A tryptophan sits on a loop of the target, a bacterial DUF4440 domain-containing protein, at a site where strands bearing hydrophobic side chains meet a helix carrying an aspartate. The binder was a nanobody, numbered here sequentially along its chain. Nothing was tested at the bench: all structures and outcomes were computed.

Target: MNESSSAFQQIVDAYRAAVLAKDIEAFVALYHDDVHVFDMWGAISLRGSAAWRAMAADWFGSLGSETVVVDAVQVESTQAADLAFGHALLTFTARASDGTVLRSLVNRVTMGLRREDGIWRVVHQHTSAPIEPGSLKAILQPAG

Starting nanobody: EVQLVESGGGLVQAGGSLRLSCVASGIPIFEGGNAWYRQPPGNERDWVATILMFFTSRADSVKGRFTVSRDNAKNTLYLQMNSLEPEDTATYYCWDDDNKIWGQGTLVTVSS

The predicted pose of the binder on its target:
């Protein structure tokens, strides 16, 4: 039995866990201090762990009693000794405290990773949703 | 009957905090977009903060001081206001984008 998860898969798993727990410190710890994020929401980019921590605090703080489950599909990555990149489709599902599904969203994520002192961290994250050409609206629930 | 009802306003000293609530009836508030606006005395209604599916945003003037959130169990939108300044004095309104409705407003007065 051979199994080892890629650096990207390990980051995705830790991301899911931190989001589910609404654990800001665990979430930010996945990222390099100089991370550069092209987030699909809001500003054209965010630079640095302080700005990214502020985003996480706003997000997790806005959820009240809700939790968010993150599921990844179409996970692919390329990994060298100290550099990696990967991409996936992420489904975010907000649930009430009783488990009721409230809303969901799918985005595409790409992450660049660097290993320093044995630790993989995200140095770049890019998320997006496709834009419907006719309406110019984001497609947040693709078919299926 | 579809309604939004704000509460939690009042008189507070500068530097203080308030938590505003907006209770929705006849509609769920957890699916779409909701926002807080405010109308200072004698002025236009200004955007304060928005909460969408998985994103929140707020005006530069309240960054770091105000936080928007929702609680689906109570069908309630919240605005946590910290480090209040006299310039925050206004009537605060909640807005539901899906149904295009406003609440009645709640007055916040910040004294120096």
């Amino acid at each position: 039995m051979n199994e080892s998860s890629s650096a990207f898969q390990q980051i995705v798993d830790a991301y899911r866990a931190a989001v589910l727990a609404k654990d800001i410190e665990a979430f930010v710890a996945l990222y390099h201090d100089d991370v550069h994020v092209f987030d699909m929401w809001g500003a054209i980019s965010l630079r640095g762990s302080a700005a990214w921590r502020a985003m996480a605090a706003d997000w997790f703080g806005s959820l009240g009693s809700e939790t968010v489950v993150v599921d990844a599909v179409q996970v692919e990555s390329t990994q060298a000794a100290d550099l990696a990149f990967g991409h996936a489709l992420l489904t975010f599902t907000a649930r009430a405290s009783d488990g009721t599904v409230l809303r969901s969203l799918v985005n595409r994520v790409t992450m660049g990773l660097r290993r320093e002192d044995g630790i993989w961290r995200v140095v770049h994250q890019h998320t997006s949703a496709p834009i419907e050409p006719g309406s110019l609206k984001a497609i947040l629930q693709p078919a299926g | 009957e579809v309604q939004l009802v704000e509460s939690g306003g009042g008189l507070v000293q500068a530097g203080g905090s308030l938590r505003l609530s907006c209770v929705a009836s006849g509609i769920p508030i957890f699916e779409g977009g909701n926002a807080w606006y405010r109308q200072p005395p004698g002025n236009e209604r200004d955007w304060v903060a928005t909460i969408l599916m998985f994103f929140t945003s707020r005006a530069d003037s309240v960054k770091g001081r105000f936080t928007v959130s929702r609680d689906n169990a109570k069908n309630t939108l919240y605005l946590q206001m910290n480090s209040l300044e006299p310039e925050d004095t206004a009537t605060y309104y909640c807005w539901d984008d899906d149904n295009k409705i406003w609440g009645q407003g709640t007055l916040v007065t910040v004294s120096s």

In the starting model, the nanobody's CDR2 loop lay against that tryptophan, Trp41, and reached both strands and helix, with further contacts from CDR1 and the framework. A script made each design from the parent, meaning the best design so far.

R58M scored below the parent. The binder's Arg58, in CDR2, had formed a salt bridge with the target's helical Asp58. Neutral methionine cannot do that, a likely cause, though the variant had no reliable pose to inspect.

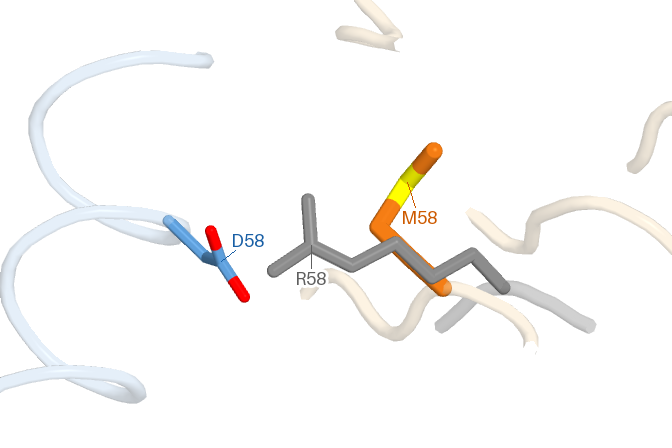
R58M beside target Asp58, with the old side chain gray, the new one orange and the target blue. These views use one predicted model apiece and draw its polar contacts as dashes; a bond that most other predictions lack is treated as absent in the text.

With F30Y and F54V together, predicted binding was far weaker. In CDR1, Phe30 had touched target Leu102, while CDR2's Phe54 had nestled among target Val68, Phe92, Ala94, Arg103, Ser104 and Leu105. The new pose was uncertain, and neither change could be blamed alone.

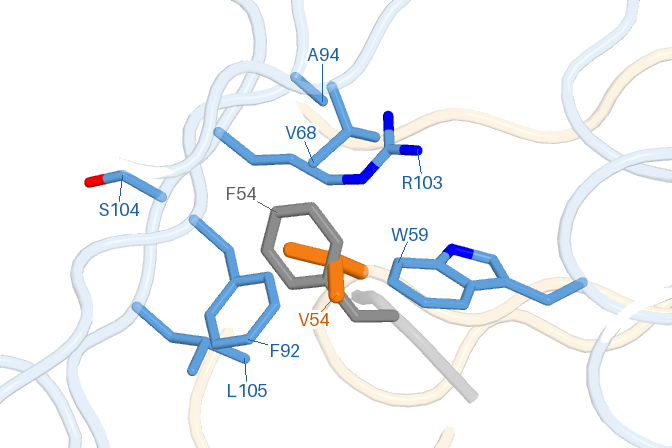
F54V among target Trp59, Val68, Phe92 and Leu105.

F54S was far inferior by the score. The model could not place it confidently, but small, polar serine would probably leave the ring's hydrophobic pocket unfilled.

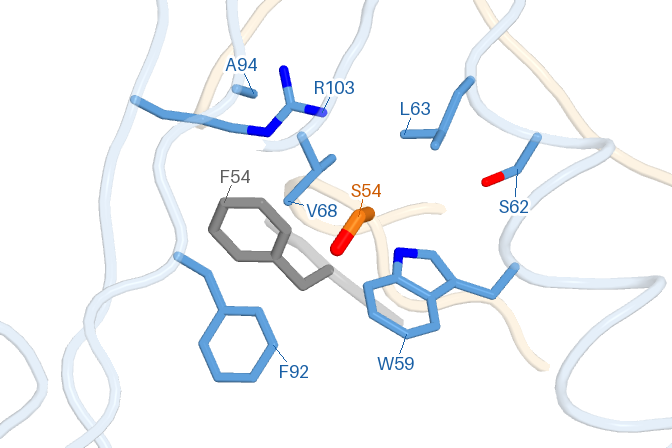
F54S laid onto the parent's pose, near target Trp59, Val68 and Phe92.

Pairing T56K with R58N scored far below the parent and left the pose unresolved. CDR2's Thr56 had only grazed target Asp58 and Ser62. Asparagine removed the salt bridge's positive partner, and a lysine nearby apparently either failed to compensate or did harm itself.

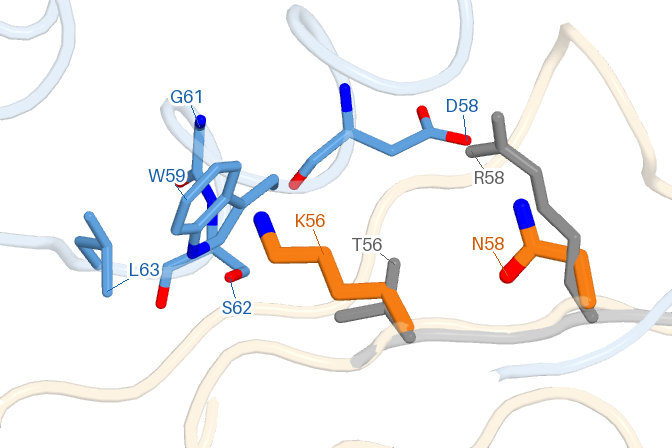
T56K and R58N laid onto the parent's pose, near target Asp58 and Ser62.

M53H weakened predicted binding. CDR2's Met53 had made a backbone hydrogen bond to target Arg103 and rested against Arg103 and Leu105. A rigid, polar ring may fit there less easily than a flexible chain, although no dependable pose showed this.

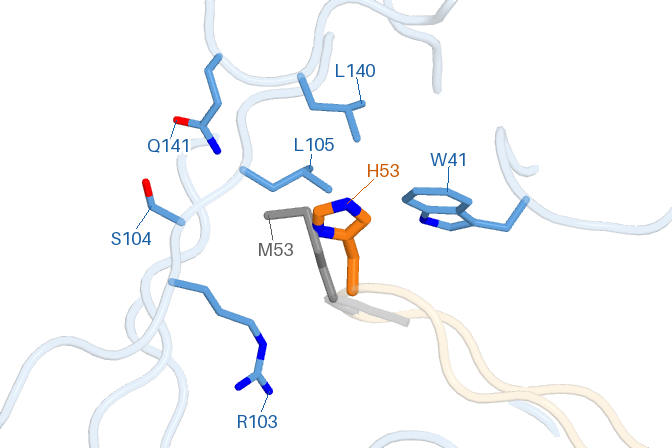
M53H near target Trp41, Arg103, Ser104 and Leu105.

F54I scored far below the parent, with no clear placement. Isoleucine is hydrophobic but branched and smaller, suggesting that the target's strands needed phenylalanine's reach and flat face as well as its greasiness.

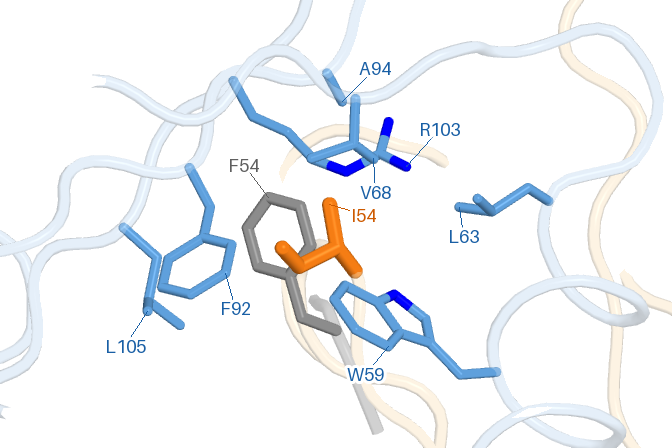
F54I among target Val68, Phe92, Ala94 and Leu105.

The design combining F54K and F55L was far inferior by the score. It removed both the pocket ring and CDR2's Phe55, which had lain against target Trp41 and Gly42. Burying a charge is usually costly, but the pose was doubtful and either change could have contributed.

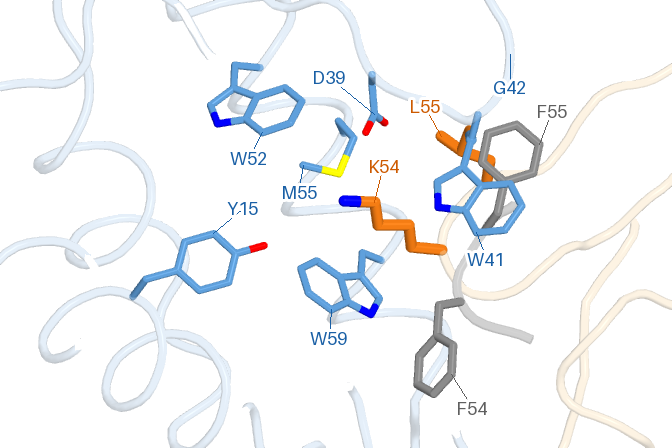
F54K and F55L with target Trp41, Gly42, Met55 and Trp59.

F55Y left predicted binding about the same, and the parent stayed. Tyrosine kept the contacts with target Trp41 and Gly42, so its hydroxyl seemed tolerated. Elsewhere, framework Asn72 lost its hydrogen bond to target Glu66.

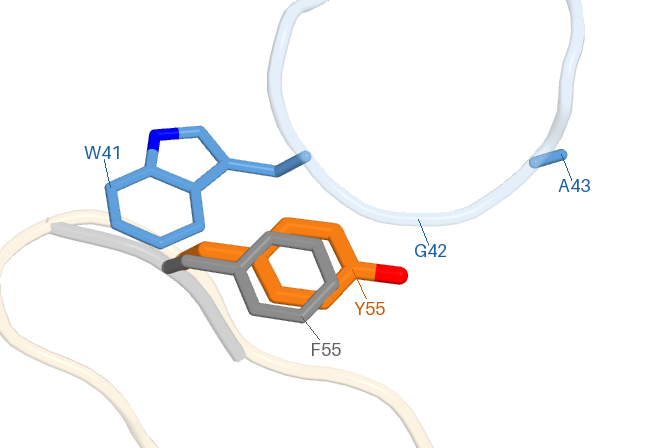
F55Y beside target Trp41, Gly42 and Ala43.

F55I scored below the parent and could not be positioned reliably. A branched aliphatic group probably covers target Trp41 and Gly42 less well than either aromatic ring did.

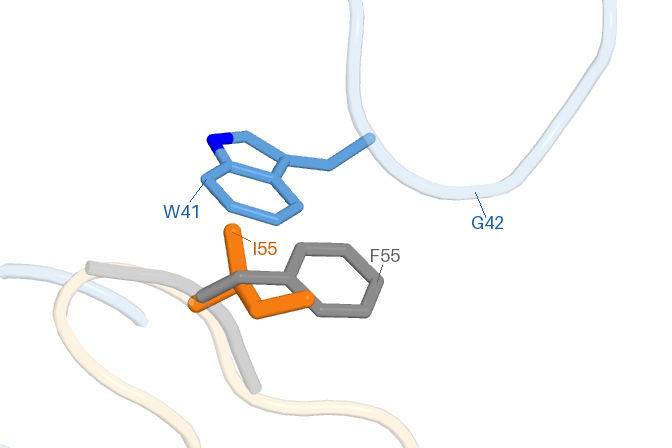
F55I beside target Trp41 and Gly42.

For F54Y, predicted binding was far weaker. The hydroxyl tolerated at binder position 55 may have lacked room or a hydrogen-bonding partner here, among target Val68, Phe92 and Ala94. Without a trustworthy pose, that remained an inference.

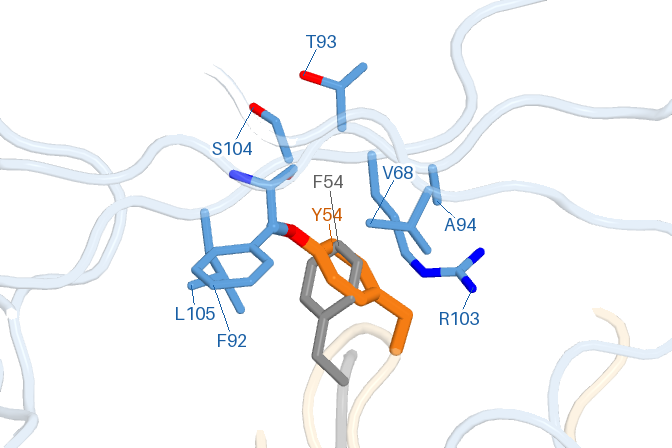
F54Y among target Val68, Phe92, Thr93 and Ala94.

F30M with F54D scored far below the parent, again without a settled pose. The rings that had met target Leu102 and the pocket were both gone. Aspartate would be expensive to strip of water, though its effect was not isolated.

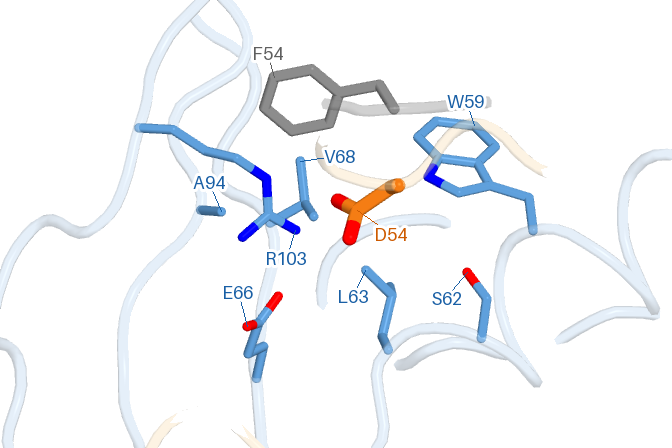
F54D laid onto the parent's pose, near target Trp59, Glu66 and Val68.

Together, M53R and R58S were far inferior by the score. Arginine may have been repelled by target Arg103, which methionine had touched, while serine could not form the salt bridge to target Asp58. The model offered no firm arrangement for checking either idea.

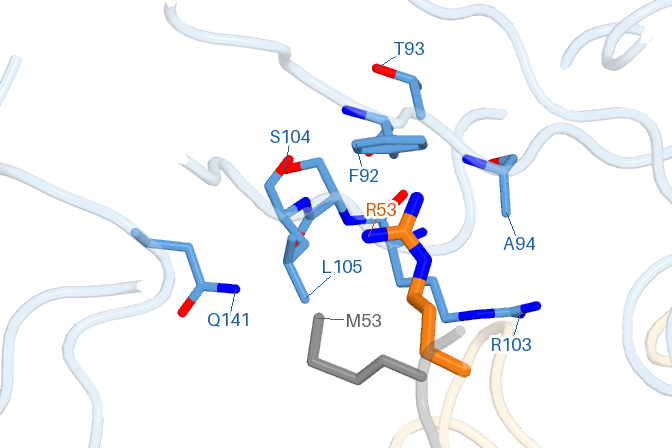
M53R laid onto the parent's pose, near target Arg103, Ser104 and Leu105.

T56V scored above the parent and was carried forward. Where threonine had brushed target Asp58 and Ser62, valine settled against Asp58. Swapping a hydroxyl for a methyl keeps the shape and may have helped the loop seat itself: binder Met53 gained contact with target Ser104, and Phe54 with target Thr93. The hydrogen bond from binder Asn72 to target Glu66 was lost.

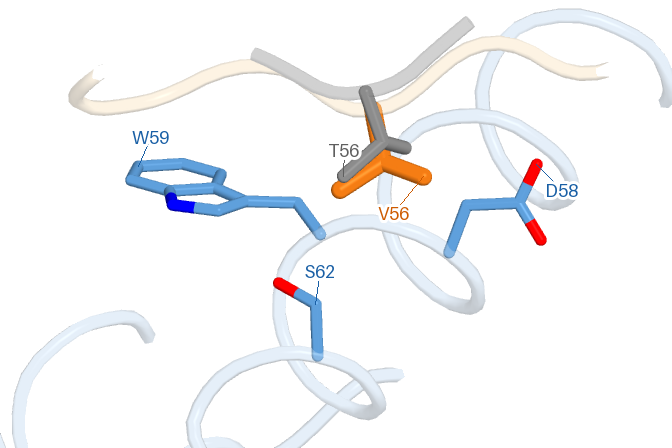
T56V beside target Asp58, Trp59 and Ser62.

F55L made predicted binding far weaker than the new parent's. Its pose was uncertain, but like isoleucine, leucine lacks the aromatic face that seemed to suit target Trp41 and Gly42.

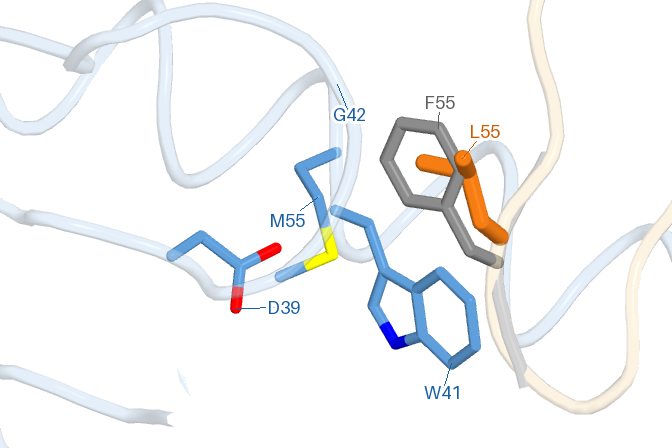
F55L near target Asp39, Trp41, Gly42 and Met55.

R58K was superior by the score and became the parent. Lysine preserved the salt bridge to target Asp58, and binder Ile51 gained contact with target Ser62. Perhaps the smaller charged tip let the loop sit more comfortably against the helix.

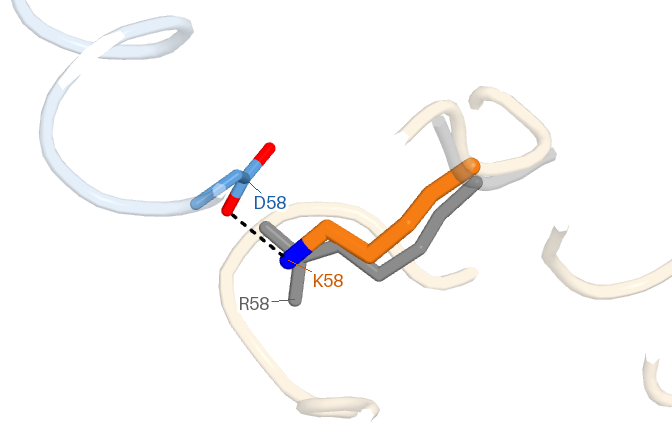
R58K beside target Asp58.

L52R scored about level with the parent and was not kept. CDR2's Leu52 had touched target Trp41, whereas arginine found no lasting partner. Binder Met53 picked up Trp41 while losing its packing against target Arg103, possibly evening things out.

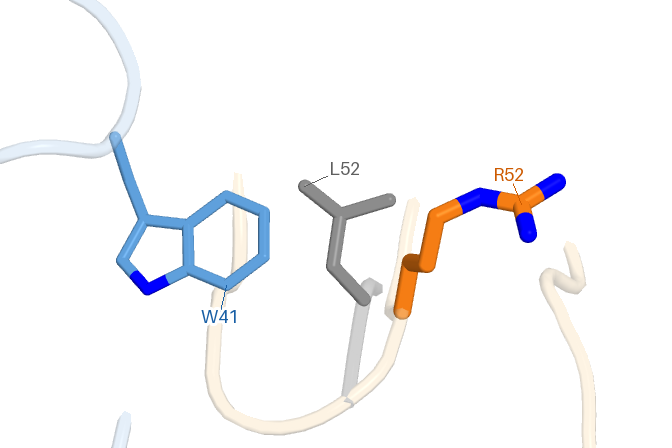
L52R beside target Trp41.

With L52G and D97E, predicted binding was stronger, and both were kept. Glycine gave up leucine's contact with target Trp41, and CDR3 position 97 had no steady hold on the target before or after. Binder Phe54 gained a backbone hydrogen bond to target Trp59, while Phe55 lost touch with target Gly42. Glycine's flexibility may have let the loop adjust, but neither change was tried alone.

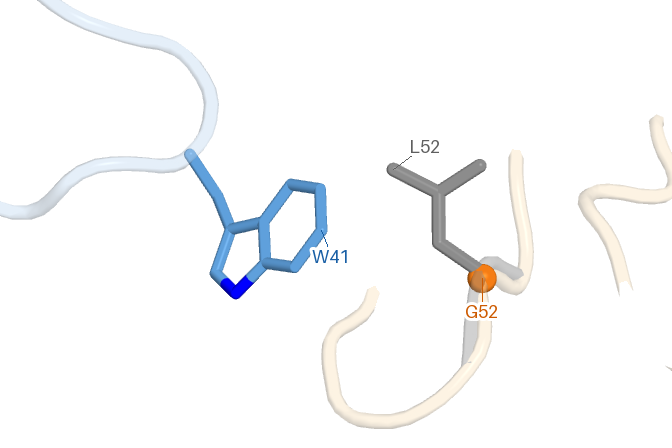
L52G beside target Trp41.

M53L left the score essentially unchanged, so the parent stood. Leucine retained the backbone hydrogen bond to target Arg103 and the packing against Arg103 and Leu105, losing only Ser104. It appeared to be an adequate hydrophobic stand-in.

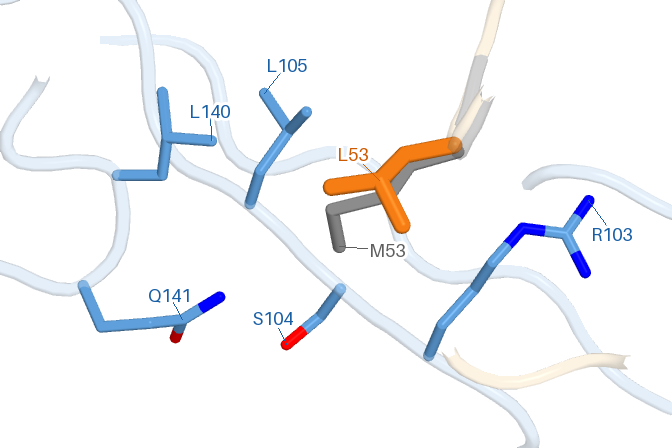
M53L near target Arg103, Ser104 and Leu105.

The best design carried L52G, T56V, R58K and D97E. It scored far above the starting nanobody, and its interface was modelled with confidence.

Final nanobody: EVQLVESGGGLVQAGGSLRLSCVASGIPIFEGGNAWYRQPPGNERDWVATIGMFFVSKADSVKGRFTVSRDNAKNTLYLQMNSLEPEDTATYYCWDEDNKIWGQGTLVTVSS

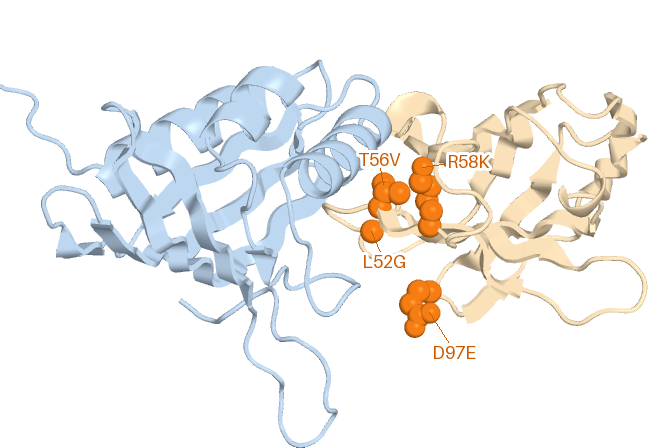
The whole final complex, target pale blue and binder pale orange, with side chains that differ from the start as orange spheres.

Against this target, the predictions favored an interface carried by CDR2. Binder position 54 wanted phenylalanine in the pocket lined by target Trp59, Val68, Phe92 and Leu105; every design replacing it, even with tyrosine, scored far lower. Position 55 wanted an aromatic ring, phenylalanine or tyrosine, against target Trp41. Position 53 suited methionine or leucine along the strand bearing target Arg103. Facing target Asp58, the preferences were a small hydrophobic valine at 56 and a positive charge at 58, lysine ahead of arginine. Leucine at 52 was dispensable, with glycine favored there in company with Glu97.

The predictions argued against shrinking the binder's Phe54 or making it polar, putting aliphatic side chains at 55, placing histidine at 53, and removing the charge at 58.